Student: The target is the bacterial aliphatic sulfonates import ATP-binding protein SsuB.

Target sequence: MSGARVRLEAVSIDLGGHTVLTDVSLDIPAGSFVAVVGPSGVGKTTLLRVLAGTVAALAGRIRIERPGDGSTPQIAFVFQEPRLLPWLRTWENVALDAPGASAAERRQRAEAALAAVHLPERVFTAWPRQLSGGMAQRVALARALVTEPDLLLLDEPFSAVDALTRLRLQDYLLELWERFGFTAMLVTHDVEEAVYLADRVVLLGGKPATVREQFAIELPRPRDRGDARLAALRARILAALDAQLTDQTALTHA

Starting minibinder: MKLEEIIELIMKNMAPEMRKVFKKRYGIEIKDDEELKKQLKKLLSKARNIFMKIEKIYELVELL

Backbone model:
């Protein structure tokens, strides 16, 4: 499957009579991996929700297009917490929106998605409370993947797991992205994660927020977290974030 | 999975707990399983996609 191309053209979004995003323009090529960084509460999640279709734009245009036939793109979402339903088994959580005419076919697709995230068969029938945090997040990834998305939206997907598990989940996400070819947009506060994963890092800032800067990550994959070039990009992006926080703090005290 | 199947799994596993949560969250006293099914259908039919359905269900789960 090919990914969707995502275009935002001068998009503004209000929530509760308050403008959250203003004049946001982005062009995300099909199959690319984009990370969005910025201060807490700036509007990163709101950007994802407008792309998911759960929040309407006040102004501007949003186009999410599959290659070829113009059919409606399949969009999937990964929450910050796994949000597995505790009375459903692992495979039942994944099967919630699995394609298929019969229950048996939907189960087969759910189990195939669980295998794709490297969970052993014994886990398929486990209850969520029996899963480690890392296993639960892989189940949530499988739940998103079973829909065969053209666009995968991830809202701080690894913030609730320990550091070593986070690194492993990042590598699983890249493997899936390379294998299945979907377009990915990941919001994160972790600049190292952003530079490790993405083709491009988008910096949101301001009140209301807009695109402040975009950083092309021109490092071949697989990337080494110890690479000096990656460290230099991380430092540049952190400096841009710090400059925004300093300005934002001054405005708050003024 | 179809909306009816999701509701049947909730009913099978959590009907008494879900009645309490509906009263707590929405102020709606639910007398029996048929009324609970109606309320779940009403709540979940408004969600445009499965991820919104999951979010709405999980908001109730958090009250358990």

All structures and binding effects here are predicted, not measured. What happens with the binder edits p.Met14Thr, p.Ile54Phe and p.Glu55Pro?

Tutor: Computed binding goes down sharply, and no reliable pose emerges. In the starting design, binder Met14 touches target Trp87, Ile54 meets target Leu96 and Arg143, and Glu55 forms salt bridges with target Arg49 and Arg83. Proline removes that charge and may distort helix 4, though the edits' effects cannot be separated.

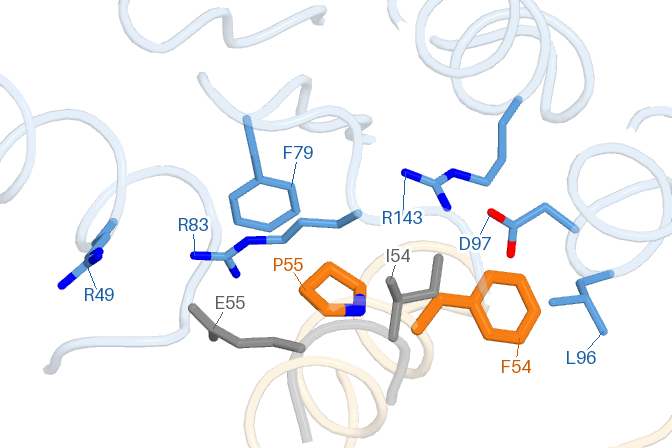
Edits p.Ile54Phe and p.Glu55Pro near target Arg49, Arg83 and Leu96, with old side chains gray, new ones orange and target residues blue. These views use one predicted model apiece and draw its polar contacts as dashes; the text counts only contacts that most of the models share.

Student: What about p.Glu5Asp, p.Ile10Met and p.Glu55Leu?

Tutor: Computed binding falls far below the starting design's, leaving the pose uncertain. Binder Glu5 originally pairs with target Arg106, and Ile10 rests against target Trp87. Aspartate has a shorter reach, and leucine cannot replace Glu55's salt bridges, so weakened charge pairing is a plausible cause.

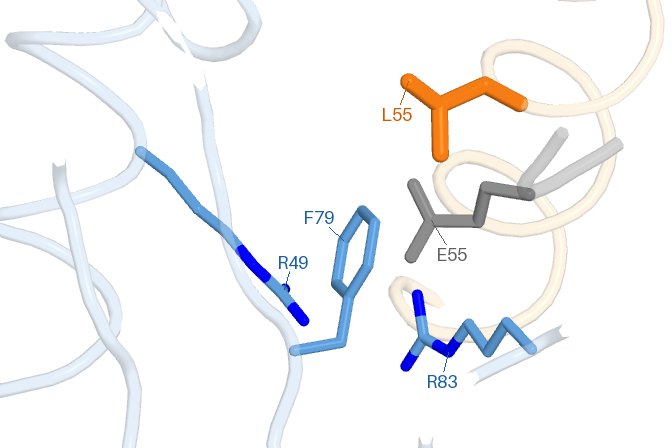
Edit p.Glu55Leu near target Arg49, Phe79 and Arg83.

Student: And p.Ile50Leu, p.Met52Thr and p.Ile54Val?

Tutor: Computed binding goes down. Binder Ile50 and Ile54 originally share target Leu96, while Met52 touches target Thr54. Reshaping or shortening these helix 4 side chains may loosen the fit, but there is no dependable pose to confirm it.

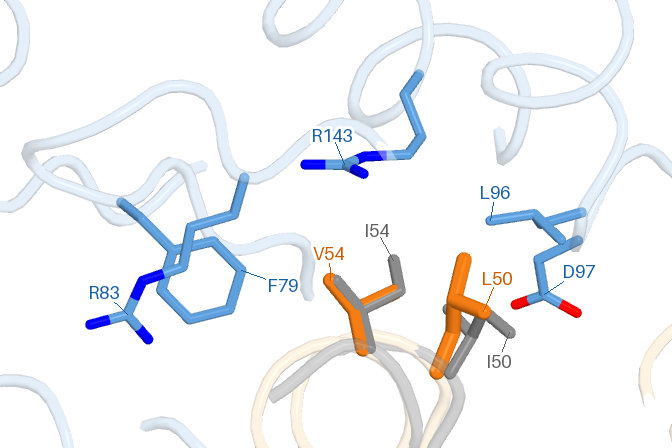
Edits p.Ile54Val and p.Ile50Leu near target Leu96, Asp97 and Arg143.

Student: How does a candidate with p.Glu5Asp and p.Glu55Met fare?

Tutor: It shows a large drop in computed binding and cannot be placed reliably. Both edits alter binder glutamates that pair with target arginines, shortening one and neutralizing the other. Either could be responsible.

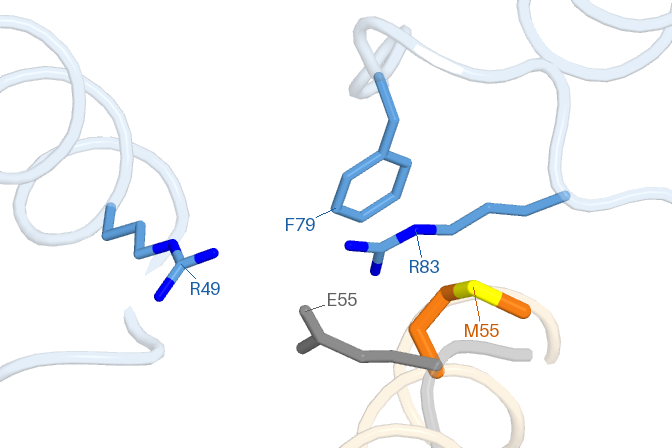
Edit p.Glu55Met beside target Arg49, Phe79 and Arg83.

Student: What do p.Met14Tyr and p.Phe51Met do?

Tutor: They send computed binding steeply down. Binder Met14 originally lies against target Trp87, and Phe51 against target Ala76, Phe77, Phe79 and Ala144. Exchanging flexible chains and rigid rings could upset either patch, but the new contacts are unresolved.

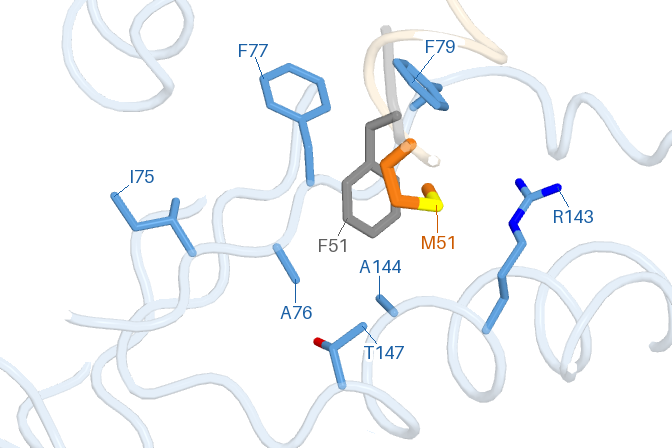
Edit p.Phe51Met near target Ala76, Phe77, Phe79 and Ala144.

Student: What about p.Ile54Met alone?

Tutor: Computed binding goes down sharply, with no trustworthy pose. Methionine is also hydrophobic, so the compact, branched shape of binder Ile54 probably matters where it meets target Leu96 and Arg143.

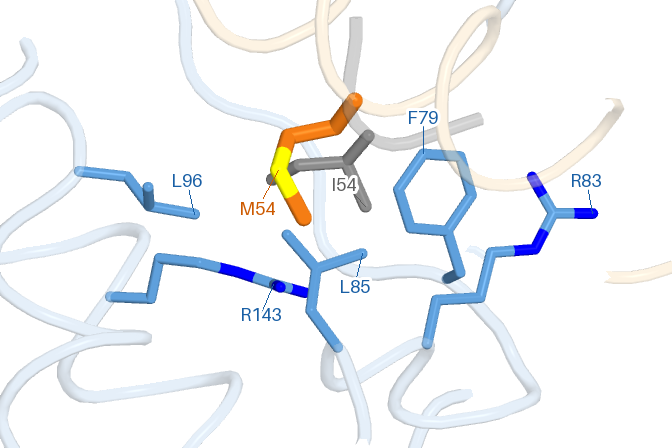
Edit p.Ile54Met near target Phe79, Leu96 and Arg143.

Student: And p.Ile30Val, p.Phe51Ala and p.Met52Glu?

Tutor: This candidate lowers computed binding. Binder Ala51 still touches target Phe77 and Phe79 but no longer reaches Ala76 or Ala144. Binder position 52 stays against target Thr54, and loop position 30 has no consistent contact either way. Binder Glu55 also loses its salt bridge to target Arg83, so lost packing and lost charge pairing may both contribute.

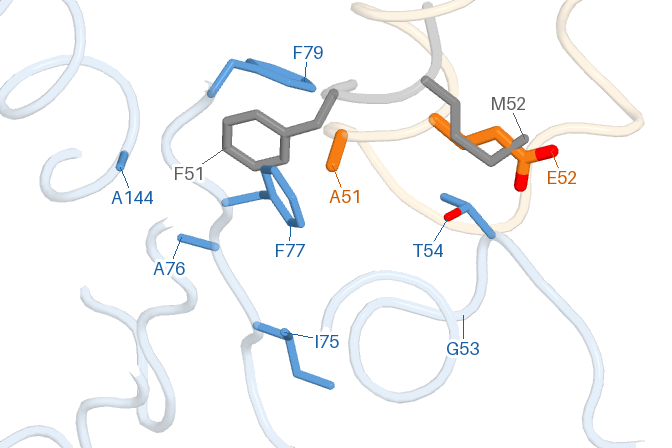
Edits p.Phe51Ala and p.Met52Glu near target Thr54, Phe77 and Phe79.

Student: What comes of p.Glu55Tyr with p.Val61Arg?

Tutor: Computed binding drops a long way, and the pose is uncertain. Tyrosine removes binder Glu55's charge, while arginine puts a long, charged chain where binder Val61 meets target Pro86 and Trp87. Either may be a poor match. The starting design remains the running best.

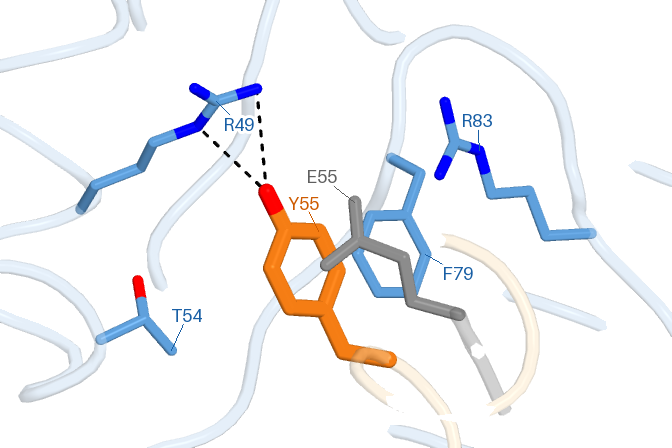
Edit p.Glu55Tyr near target Arg49, Phe79 and Arg83.

Student: How about p.Tyr58Trp and p.Val61Ile?

Tutor: Computed binding goes up, making this the running best. Binder Trp58 lies against target Arg83, as tyrosine does. Binder Ile61 keeps target Trp87 but loses Pro86, and binder Ile57 loses target Leu85. The larger hydrophobic side chains on helix 4 may cover the surface better, but the contacts do not clearly explain the gain.

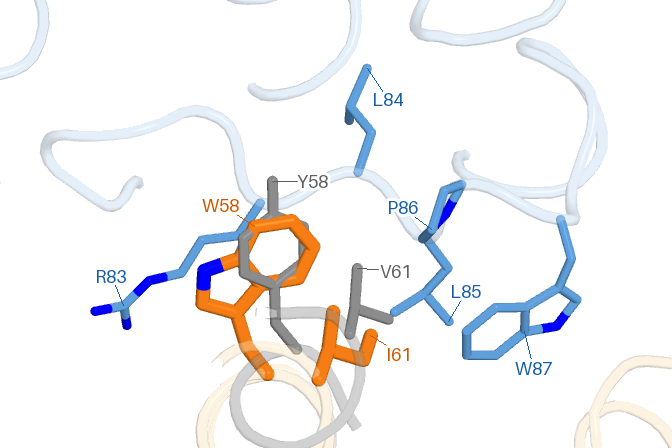
Edits p.Tyr58Trp and p.Val61Ile along the target loop from Arg83 to Trp87.

Student: What does adding p.Ala15Pro do?

Tutor: Computed binding rises sharply, and the edit joins the running best. Binder Ala15 has no consistent target contact, whereas Pro15 sits against target Trp87. Proline rings pack well on aromatic faces, and this one may also steady its loop. Binder Asn13 leaves target Trp87, but Met1 gains target Arg106, and Leu9 gains target Glu92 and Leu96.

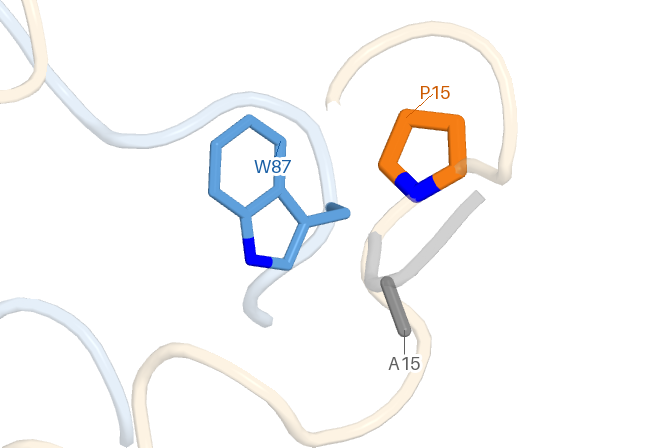
Edit p.Ala15Pro beside target Trp87, with the old binder laid onto the new pose.

Student: And p.Ile50Phe?

Tutor: Computed binding holds about level, so the running best stays. Binder Phe50 keeps isoleucine's contacts with target Leu96 and Asp97 and adds Arg143. However, binder Ile54 loses target Leu96 and Arg143, and binder Phe51 loses target Ala144. The ring seems to gain surface at its neighbors' expense.

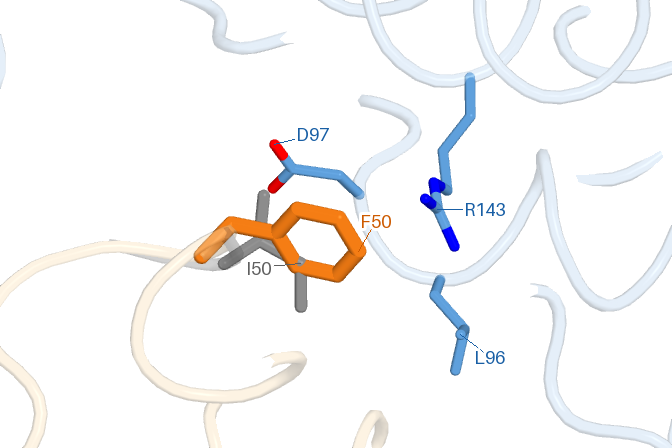
Edit p.Ile50Phe near target Leu96, Asp97 and Arg143.

Student: What about p.Ile6Gln, p.Ile50Phe and p.Phe51Ala together?

Tutor: Computed binding goes up, and all three enter the running best. Binder Ile6 only grazes target Leu96, whereas Gln6 hydrogen-bonds to its backbone. Binder Phe50 again covers target Leu96, Asp97 and Arg143, while Ala51 retains only target Phe77. Binder Ile54 trades target Leu96 and Arg143 for Arg83, and Trp58 gains target Leu84. Since Phe50 alone changes little, the gain may come from the hydrogen bond, from alanine making room beside the ring, or both.

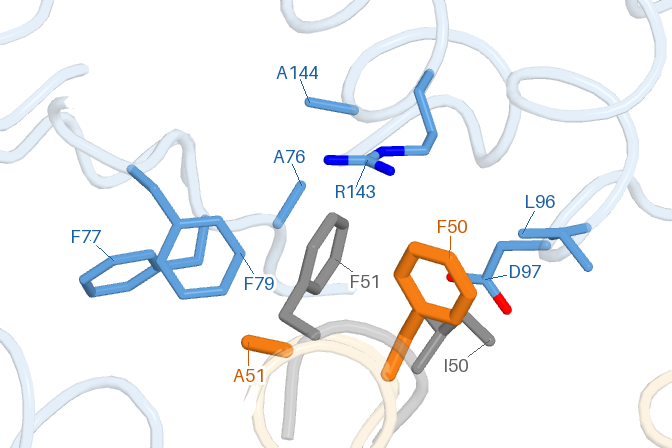
Edits p.Phe51Ala and p.Ile50Phe near target Phe77, Leu96 and Arg143.

Student: How do p.Lys37Tyr and p.Arg48Lys fare?

Tutor: They leave computed binding essentially unchanged and are not kept. Binder position 37, on helix 3, makes no lasting target contact, and either basic residue at loop position 48 merely brushes target Gly53.

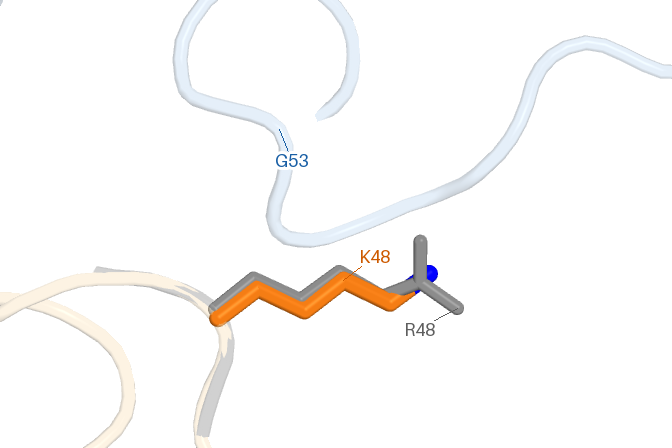
Edit p.Arg48Lys beside target Gly53.

Student: And p.Lys12Ser, p.Glu55Phe and p.Ile61Phe?

Tutor: Computed binding goes far down. Binder Ser12 loses lysine's salt bridge to target Glu92. Binder Phe55 touches target Arg83 but cannot form glutamate's salt bridges, while Phe61 stays on target Trp87. Binder Met18, Ile54 and Trp58 also lose packing, although Gln6 gains a hydrogen bond to target Asp97. The missing charge pairs are likely contributors.

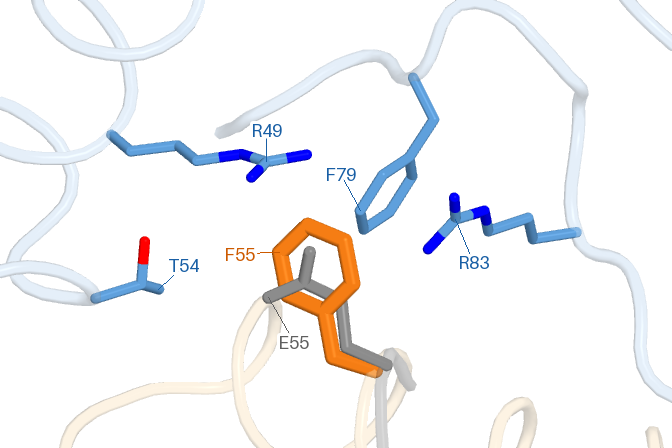
Edit p.Glu55Phe near target Arg49, Phe79 and Arg83.

Student: What happens with p.Phe50Gln?

Tutor: Computed binding goes down, so Phe50 stays. Binder Gln50 hydrogen-bonds to the backbone of target Phe77 and keeps Asp97, but gives up Leu96 and Arg143. Binder Ile54 picks up target Arg143, and Glu55 target Thr54. Apparently these gains cannot replace the ring's nonpolar packing.

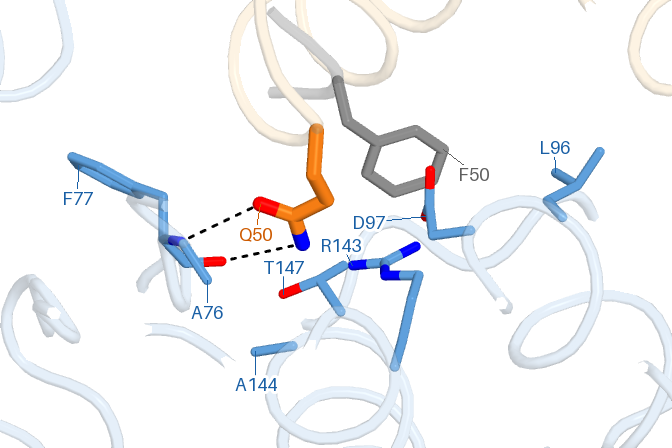
Edit p.Phe50Gln near target Phe77, Leu96, Asp97 and Arg143.

Student: What about p.Lys31Glu, p.Arg48Lys and p.Met52Glu?

Tutor: There is little change in computed binding, and none is carried forward. Binder Lys48 now touches target Thr54 and hydrogen-bonds to its backbone, Glu52 keeps methionine's contact there, and Ala51 gains target Phe79. Binder position 31 still lacks a regular partner. The contacts do not explain why no gain follows.

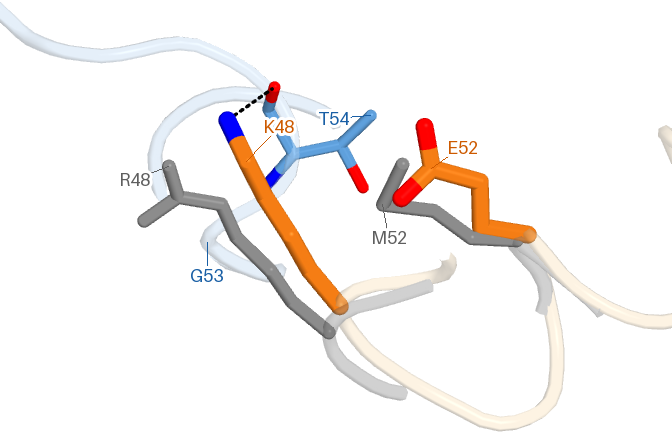
Edits p.Arg48Lys and p.Met52Glu near target Gly53 and Thr54.

Student: And p.Arg25Lys?

Tutor: Computed binding stays about the same, so the running best stands. The edit preserves the charge on binder helix 2, and neither residue consistently touches the target.

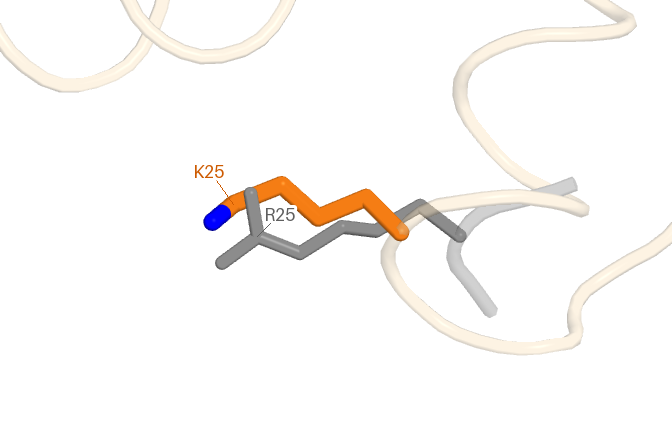
Edit p.Arg25Lys, with no target residue close enough to be drawn.

Student: Which candidate is best overall?

Tutor: The one carrying p.Ile6Gln, p.Ala15Pro, p.Ile50Phe, p.Phe51Ala, p.Tyr58Trp and p.Val61Ile. Its computed binding is far above the starting design's, and its interface is confidently predicted.

Final sequence: MKLEEQIELIMKNMPPEMRKVFKKRYGIEIKDDEELKKQLKKLLSKARNFAMKIEKIWELIELL

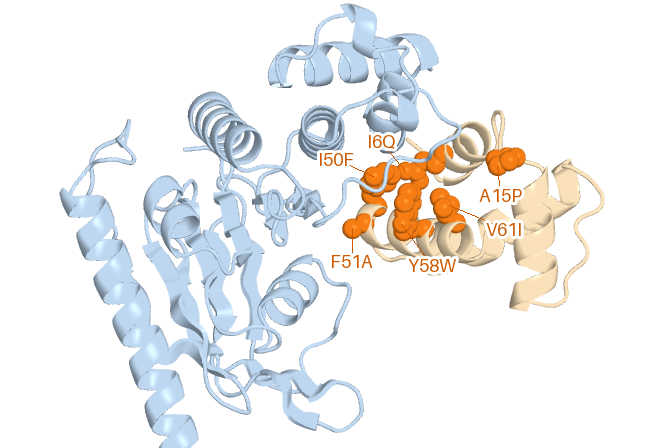
The whole final complex, with the target pale blue, the binder pale orange and side chains that differ from the start as orange spheres.

Student: What does this target want from a binder?

Tutor: The predictions favor nonpolar side chains around target Trp87, supplied by binder Met14, Pro15, Met18, Ile57 and Ile61, with the clearest evidence for proline. They favor a hydrophobic residue at binder position 50, isoleucine or phenylalanine, against target Leu96, and branched isoleucine at 54. Other features improve computed binding as groups: aromatic Trp58 on target Arg83 together with Ile61, and hydrogen-bonding Gln6 together with Phe50 and a small Ala51.

They also favor keeping charge pairs: binder Glu55 with target Arg49 and Arg83, Glu5 with target Arg106, and Lys12 with target Glu92. Every candidate replacing Glu55 loses much computed binding, although each carries other edits too. The predictions argue against removing that charge, placing methionine at 54 or glutamine at 50, or assuming that alanine at 51 suits every background.